# Mutating a nanobody against a DUF3846 protein

How does a binder cover a surface that is partly oily and partly polar? The site on this DUF3846 domain-containing protein from Mammaliicoccus sciuri mixes hydrophobic side chains with glutamines and a lysine, spread over strands and helices. Burying the hydrophobic groups is favorable, but polar groups that lose their water need new partners.

Effects on binding were judged by computer, so all structures and outcomes here are predictions, not measurements.

Target sequence: MTQVILYDNKTRTFSQVIIPQRDVPYEFMCELLNCEMIELVSLTNDIDIFVDENGLLKEFTDINVLQDLKTGFQHQMTGKMLFVTADEEDGSTVGLSDEQVKYIIDNVVIKTVPAHLFL

Starting nanobody: QWQLVESGGGLVQAGGSLRLSCTASGFTFDLYEMGWYRQTAGNEREWVALIFPLGIAIYADSVKGRFTISRDNAKNTVYLQMNSLKPEDTAVYYCTAESASIFRKGDEYWGQGTPVTVSS

Here is the predicted structure of the unmutated complex.
Amino acid sequence: MTQVILYDNKTRTFSQVIIPQRDVPYEFMCELLNCEMIELVSLTNDIDIFVDENGLLKEFTDINVLQDLKTGFQHQMTGKMLFVTADEEDGSTVGLSDEQVKYIIDNVVIKTVPAHLFL
Amino acid sequence: QWQLVESGGGLVQAGGSLRLSCTASGFTFDLYEMGWYRQTAGNEREWVALIFPLGIAIYADSVKGRFTISRDNAKNTVYLQMNSLKPEDTAVYYCTAESASIFRKGDEYWGQGTPVTVSS
């Protein structure tokens, strides 16, 4: 059983998603993100974020402002955000460790704001 | 116990400037989004500006280009520089702090407010 973290920008909530296998399949990630193609945004501590690759090309009404308060990393994206990691040996997408989940809870902040406030 | 103390309000003529300050205590300032709201008599509170822990700032359309929010984490203080003031900026201005943690969504602190009057 594998855990990943999903941020839902519409409800502005953070949830843990349990997967009944080691690997997180690409198609499952697209289903969670409600899109056809995904892109990767790397955070620190081997934590990766997947988002809709074409999110900024679609109509959107809000933007997620992500900040890592420990490293100073800032990024803006739209839609749902899926937190995962990669296996160091084979590079497959896998679920987060308890330490990585704790890092996210302690250091990563997300605020969803109306998109027009940025442009 | 947490505290937000606003200062810098007052009476100013249209076209003038004021700088509001808000000093925080009793919580870890660096982890909070700081902001300003304002309220005129008989109306709901209106959002004015927000500054994120790492310094990204956003503004309501009505003040964009005239107001600047900033923070000094070493002094636990947030500022609102208000330039080119108009009579419609007359309001009580409230300092706010909101926890930036997703798991503390809904934790929100408000100051007592500082009145600003812009005369024509």
């Amino acid at each position: 059983m594998t855990q990943v973290i999903l941020y839902d920008n519409k409800t502005r909530t953070f949830s843990q998603v349990i997967i009944p296998q080691r690997d997180v399949p690409y198609e499952f990630m697209c289903e969670l993100l409600n899109c056809e193609m995904i892109e990767l945004v790397s955070l620190t501590n081997d934590i990766d974020i997947f988002v809709d690759e074409n999110g900024l090309l679609k109509e959107f009404t809000d933007i997620n402002v992500l900040q890592d308060l420990k490293t100073g990393f800032q990024h803006q994206m739209t839609g749902k955000m899926l937190f995962v990691t990669a296996d160091e040996e084979d590079g497959s997408t896998v679920g987060l460790s308890d330490e990585q989940v704790k890092y996210i809870i302690d250091n990563v902040v997300i605020k969803t704001v109306p998109a027009h406030l940025f442009l | 116990q947490w505290q937000l103390v606003e200062s810098g309000g007052g009476l100013v003529q249209a076209g003038g400037s004021l700088r509001l300050s808000c000093t925080a205590s009793g919580f870890t300032f660096d982890l909070y989004e700081m902001g300003w709201y304002r309220q005129t008599a008989g109306n709901e509170r209106e959002w004015v500006a927000l500054i994120f822990p790492l310094g990204i700032a956003i503004y309501a359309d009505s003040v964009k280009g005239r107001f600047t929010i900033s923070r000094d984490n070493a002094k636990n203080t947030v500022y609102l520089q208000m330039n080119s003031l108009k009579p419609e900026d007359t309001a009580v201005y409230y300092c706010t702090a909101e926890s930036a943690s997703i798991f503390r969504k809904g934790d929100e602190y408000w100051g007592q407010g500082t009145p600003v009057t812009v005369s024509s």

Numbering runs sequentially along each chain rather than following an antibody scheme. Every mutation was made in the nanobody, and each design was built on and compared with the reference, meaning the best design up to that point.

## Design 1: E33K and I58L

E33 in CDR1 formed a salt bridge with target K111, while I58 in CDR2 rested on target V113, L117 and F118. With both mutations, the design ranked far lower and had no reliable pose. A lysine facing another lysine could be repulsive, although the charge reversal was not tested alone.

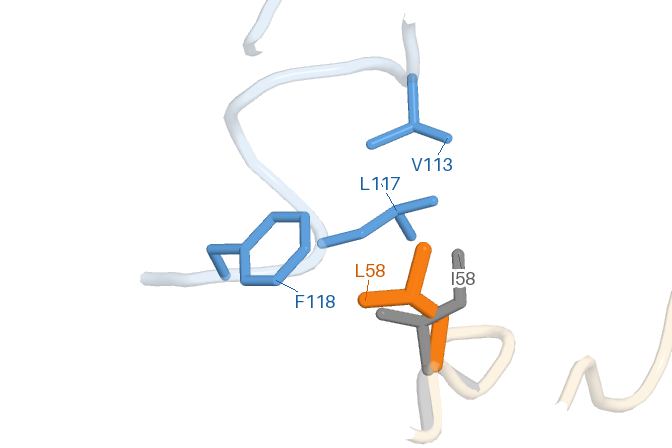
I58L is overlaid on the earlier pose beside target V113, L117 and F118, with the old side chain gray, the new one orange and target residues blue. Each close-up shows one of several predicted models, with close polar atoms joined by dashes; the discussion ignores those that don't recur across predictions.

## Design 2: I58R and K105R

Arginine replaced both I58, on that same hydrophobic patch, and CDR3's K105, which had no consistent target contact. Predicted binding was greatly reduced, and the nanobody's placement was uncertain. Burying a charge among nonpolar side chains was one plausible cost.

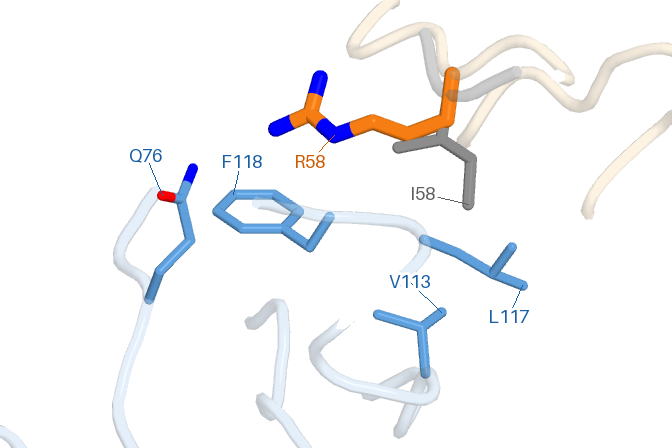
I58R is shown with target Q76, V113, L117 and F118.

## Design 3: S101W and F103L

In CDR3, S101 grazed target I105 and V109, and F103 lay against target F14 and I105. The pair of mutations ranked lower. No dependable pose emerged, but tryptophan may have crowded the loop, or leucine may have covered less surface than the ring it replaced.

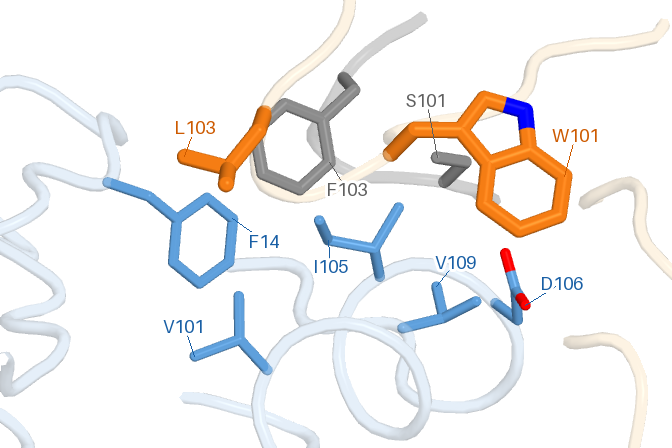
S101W and F103L appear with target F14, I105 and V109.

## Design 4: D30E and L54Q

D30 in CDR1 just reached target L69. L54 in CDR2 nestled among target Q67, L69, G72 and Q74, with a backbone hydrogen bond to Q67. Predicted binding was reduced, and the new contacts were unclear. Glutamine could in principle keep a backbone bond, so poorer hydrophobic packing is one candidate explanation.

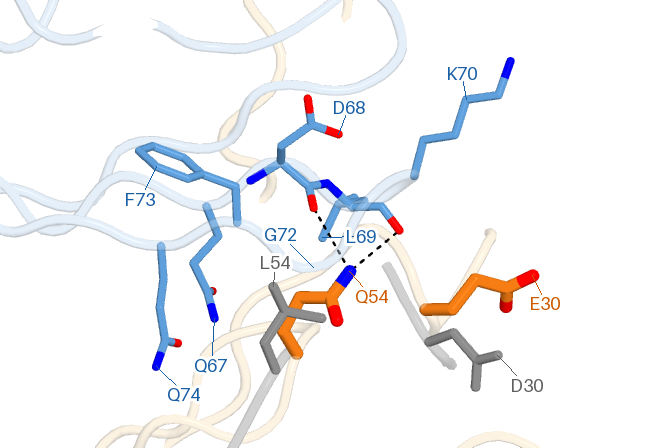
L54Q and D30E are drawn with target Q67, L69, G72 and Q74.

## Design 5: I58L and S99R

I58 sat on target V113, L117 and F118, whereas S99 in CDR3 had no regular partner. This design ranked higher and became the reference.

L58 kept the same neighbors, R99 brushed target I105 and D106, and the nanobody's framework K64 gained a hydrogen bond to the backbone of target L119. Leucine's branching may have suited the patch, or arginine may have complemented the acidic D106; their contributions could not be separated.

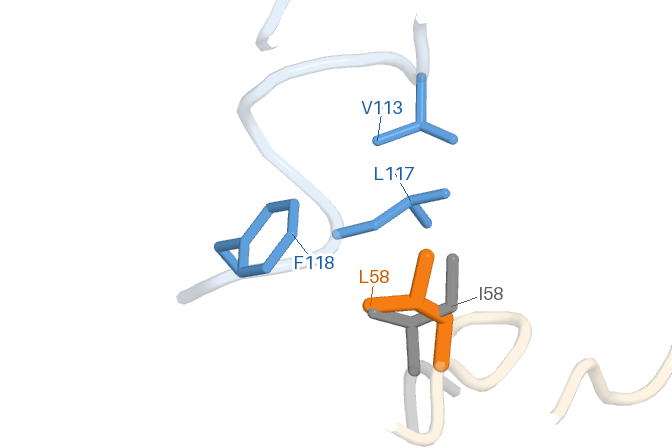
I58L is shown beside target V113, L117 and F118.

## Design 6: P53S, A100R and F103W

In the new reference, P53 contacted target L69, A100 skimmed target I110, and F103 met target Q16 and I105. Predicted binding fell sharply, with no trustworthy pose. Losing proline could have loosened CDR2, while the larger side chains could have crowded CDR3.

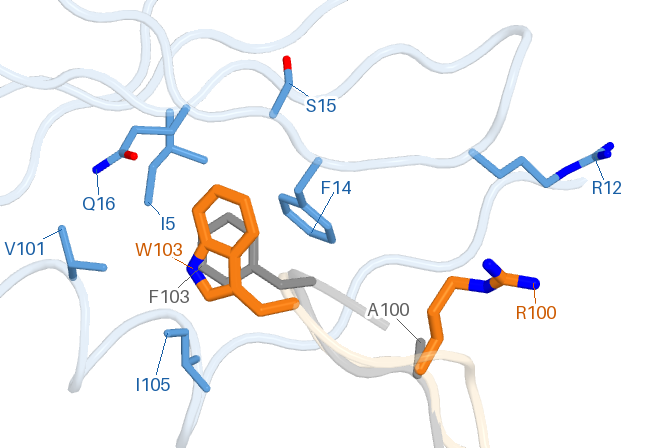
F103W and A100R appear with target F14, Q16, V101 and I105.

## Design 7: D30L, L54I and I102V

D30 lay at the edge of target L69, L54 occupied its niche by target Q67, and I102 in CDR3 pressed against target F14 and I105. The result ranked far below the reference and could not be placed confidently. Even conservative swaps alter shape: isoleucine's branch near the backbone may have fitted poorly at 54, and valine may have been too short at 102.

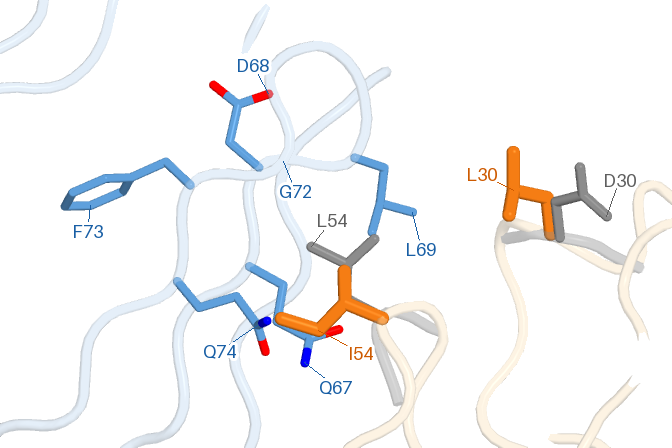
L54I and D30L are overlaid on the earlier pose near target Q67, L69, G72 and Q74.

## Design 8: L54F and I56A

Both CDR2 residues touched target Q74, and L54 also met target Q67, L69 and G72. Enlarging one and shrinking the other strongly reduced predicted binding. The geometry was unresolved, but a rigid ring at 54 may have been unable to compensate for a gap at 56.

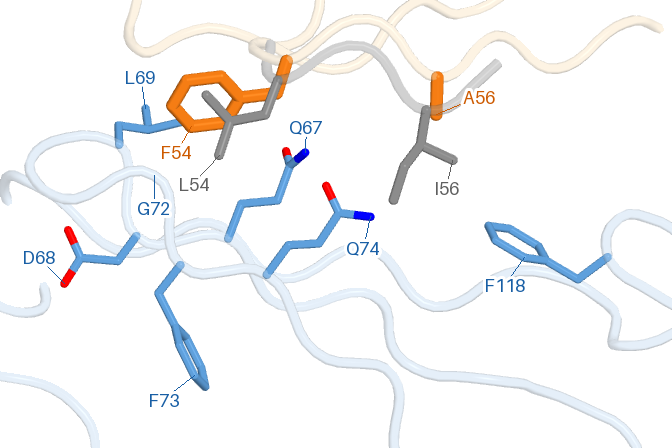
L54F and I56A are shown with target Q67, L69, Q74 and F118.

## Design 9: L58V and F103Y

L58 covered target V113, L117 and F118, while F103 leaned on target Q16 and I105. This design ranked much lower, without a convincing pose. Valine's shorter reach and the cost of burying tyrosine's hydroxyl were both possible causes.

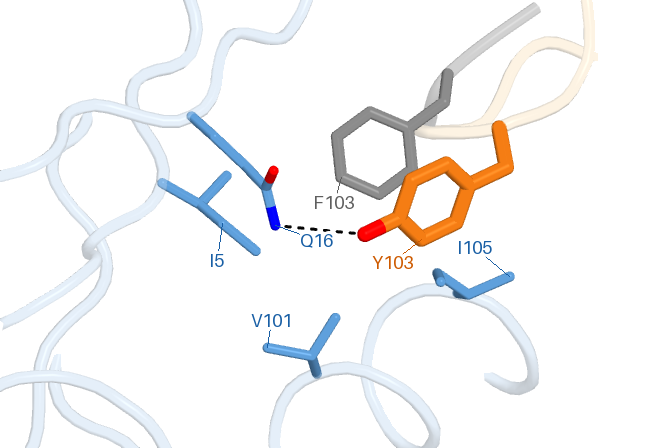
F103Y is drawn with target I5, Q16, V101 and I105.

## Design 10: I56L and Y59N

I56 lay against target Q74, and Y59, also in CDR2, made glancing contact with target L117. Predicted binding improved, and both mutations joined the reference.

L56 now reached target V65 and F118, N59 still only brushed L117, and the nanobody's L54 lost its contact with target Q74. Giving a hydrophobic side chain hydrophobic partners may have helped, though a contribution from Y59N could not be excluded.

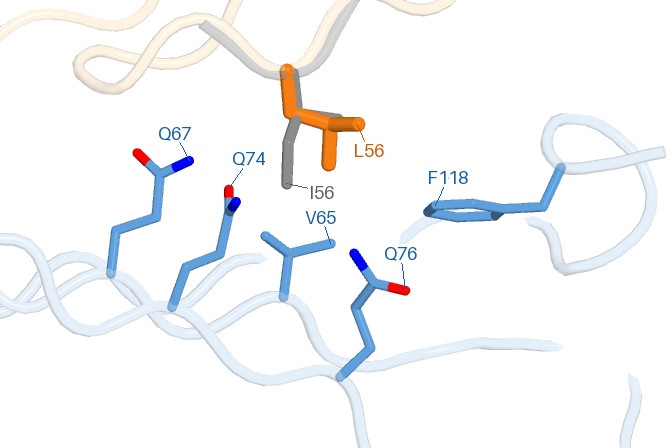
I56L appears with target V65, Q74 and F118.

## Design 11: L56A and I102Y

L56 bridged target V65 and F118, and I102 sat among target F14, I104 and I105. Mutating them dropped the design far down the ranking and left its pose uncertain. Alanine probably gave up packing, while tyrosine may have been too bulky or polar for its surroundings.

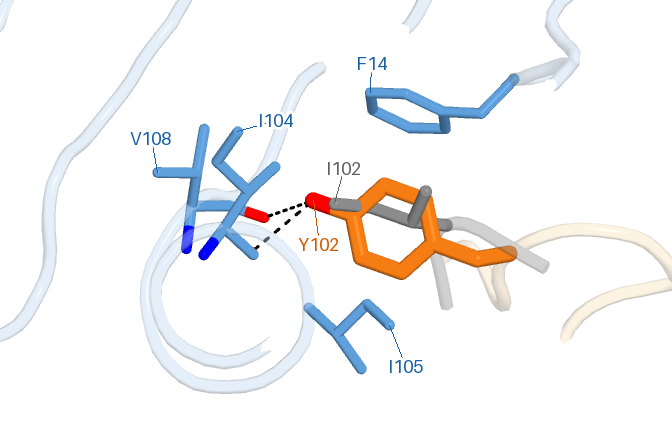
I102Y is shown with target F14, I104, I105 and V108.

## Design 12: F52Y, P53S and L58A

Along CDR2, F52 contacted target V65, Q67 and K111, P53 met target L69, and L58 covered the patch around target L117. Predicted binding was much reduced, and no clear arrangement emerged. Together, the mutations added polar groups and removed hydrocarbon, which likely suited these largely nonpolar contacts poorly.

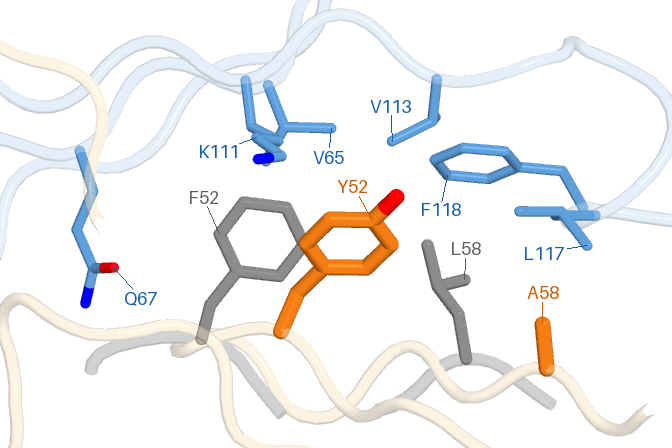
F52Y and L58A appear with target V65, Q67, K111, V113, L117 and F118.

## Design 13: E33Q, L54F and L56A

E33 paired with target K111, L54 touched target Q67, L69 and G72, and L56 met target V65 and F118. The combination ranked far lower, with no credible pose. The lost charge, the added ring and the shortened side chain could each have contributed.

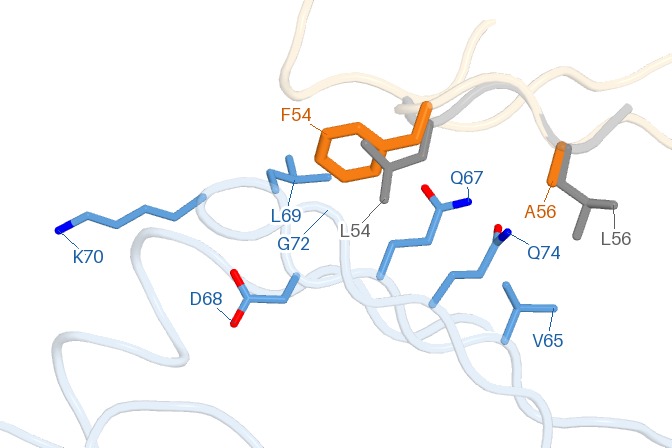
L54F and L56A are overlaid on the earlier pose beside target V65, Q67, L69 and G72.

## Design 14: E33Q, R99D and I102Y

Besides E33's salt bridge, these mutations involved R99's hydrogen bond to the backbone of target D106 and I102's packing around target F14. A large reduction in predicted binding followed. Contacts could not be assigned, but aspartate near target D106 might have been repelled, adding to any cost of the other changes.

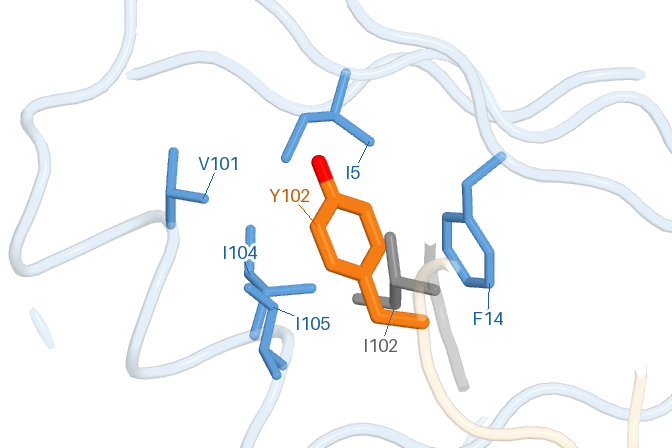
I102Y is drawn with target I5, F14, I104 and I105.

## Design 15: E98R, A100G and I102Y

In CDR3, E98 formed a salt bridge with target K111, A100 had no persistent contact, and I102 touched target F14, I104 and I105. The design ranked far lower and lacked a settled pose. Charge reversal near the lysine, a floppier loop and an ill-fitting tyrosine were all plausible reasons.

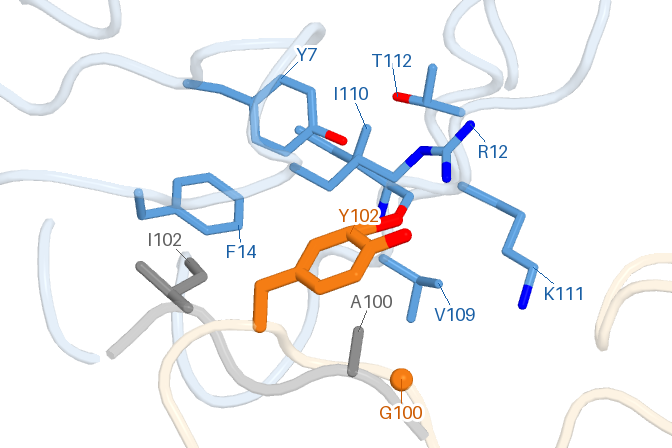
I102Y and A100G appear with target Y7, F14, V109, I110 and K111.

## Design 16: L56D and F103L

L56 rested on target V65 and F118, and F103 on target V101 and I105. Predicted binding was greatly reduced. D56 instead hydrogen-bonded to target Q74, while L103 lay against target Q16. Both positions had traded hydrophobic partners for polar ones, and the new bond apparently did not repay the loss.

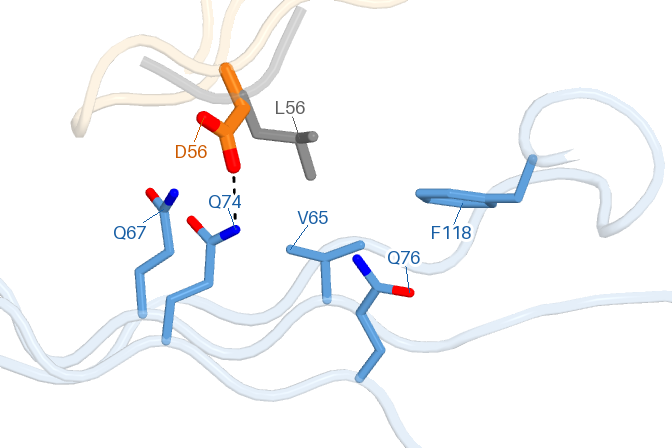
L56D is shown with target V65, Q74 and F118.

## Design 17: D30L, L58S and I102M

D30 grazed target L69, L58 covered target V113, L117 and F118, and I102 adjoined target F14, I104 and I105. This design fell far below the reference, with its placement in doubt. Serine may have left the hydrophobic patch poorly covered, and flexible methionine may have been costly to hold still.

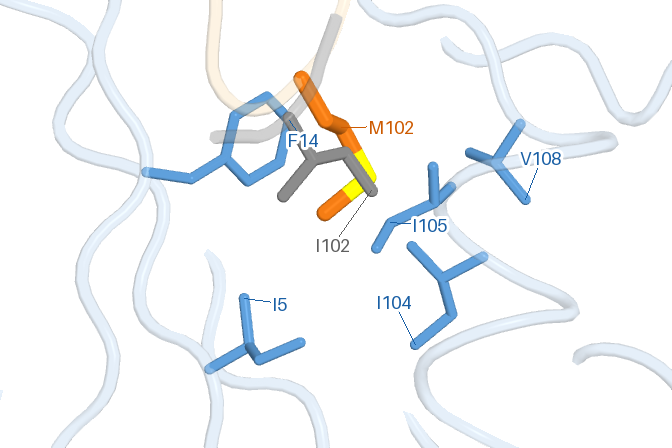
I102M is drawn with target I5, F14, I104 and I105.

## Design 18: P53I and L54F

Both residues touched target L69, and L54 also engaged target Q67 and G72. The design ranked much lower.

I53 and F54 each made a backbone hydrogen bond to target Q67 and contacted Q67 and L69, with F54 also reaching target D68 and G72. The nanobody's E33 gained a hydrogen bond to Q67, while R99 lost its bond to target D106. These contacts did not readily explain so large a drop.

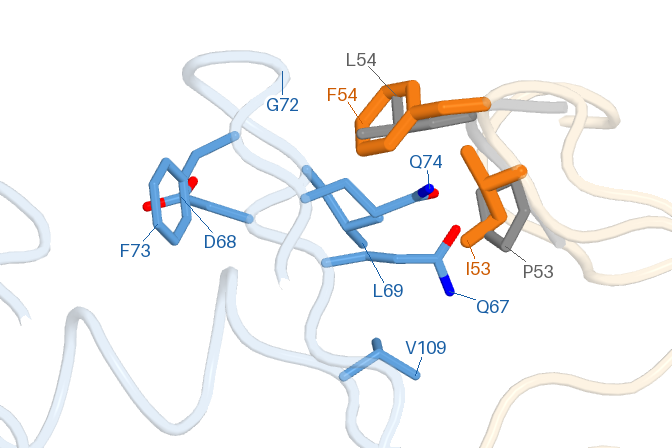
L54F and P53I appear with target Q67, D68, L69 and G72.

## Design 19: D30S, I102L and E108I

D30 skimmed target L69, I102 met target F14, I104 and I105, and E108 in CDR3 had no lasting target contact. Predicted binding improved, making this design the reference.

L102 kept target F14 and I104 but exchanged I105 for I5. Elsewhere, F103 regained target F14 and L54 regained target Q74. S30 remained marginal, and I108 found no steady partner. Leucine may have seated CDR3 better, although removing two negative charges could also have mattered.

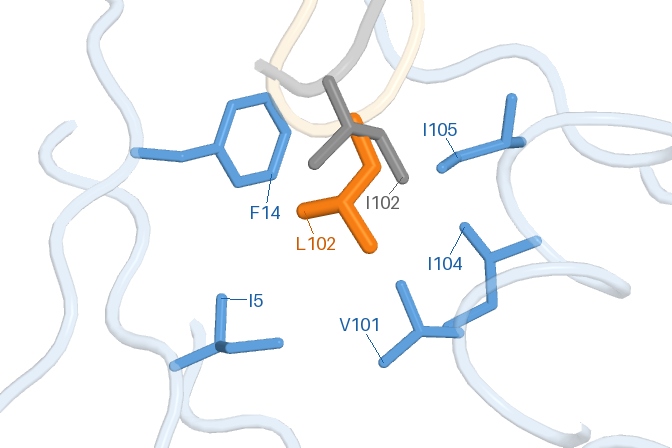
I102L is shown with target I5, F14, I104 and I105.

## The resulting nanobody

Design 19 was the best overall, carrying D30S, I56L, I58L, Y59N, S99R, I102L and E108I. It ranked far higher than the starting nanobody, and its interface was predicted with moderate confidence.

Final sequence: QWQLVESGGGLVQAGGSLRLSCTASGFTFSLYEMGWYRQTAGNEREWVALIFPLGLALNADSVKGRFTISRDNAKNTVYLQMNSLKPEDTAVYYCTAERASLFRKGDIYWGQGTPVTVSS

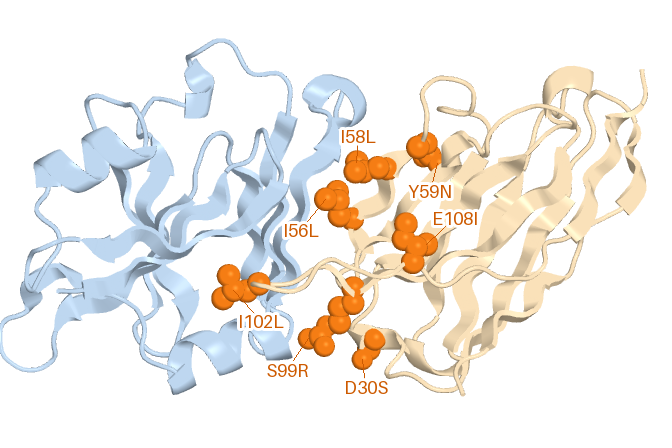
The whole complex shows the target in pale blue, the nanobody in pale orange and the side chains that differ from the start as orange spheres.

## What this target wants from a binder

The predictions favor a closely fitted, hydrophobic CDR2. F52 and P53 covered the area around target V65, L69 and V109, and L54 combined packing with a backbone hydrogen bond to target Q67. Leucines at 56 and 58 covered target V65, V113, L117 and F118, joined at L117 by framework W47. In CDR3, the favored pairing was leucine at 102 and phenylalanine at 103, both against target I5 and F14.

Around that packing, the predictions favor an acidic residue at 98 facing target K111, and long hydrogen-bond donors at 99 and 64. R99 reached the target backbone at I105 and D106, and K64 reached it at L117 and L119. E33 is a reasonable residue to keep, since every design that changed it ranked far lower, though its salt bridge was not among the final contacts.

The predictions disfavor positive charge near target K111, small or polar residues at 56 and 58, aromatic rings at 54 and 102, and the tested replacements for P53 and F103. Because mutations always came in groups, these are patterns across designs rather than isolated effects. Each improved design included an isoleucine-to-leucine swap at the interface, which suggests that side-chain shape mattered here alongside hydrophobicity.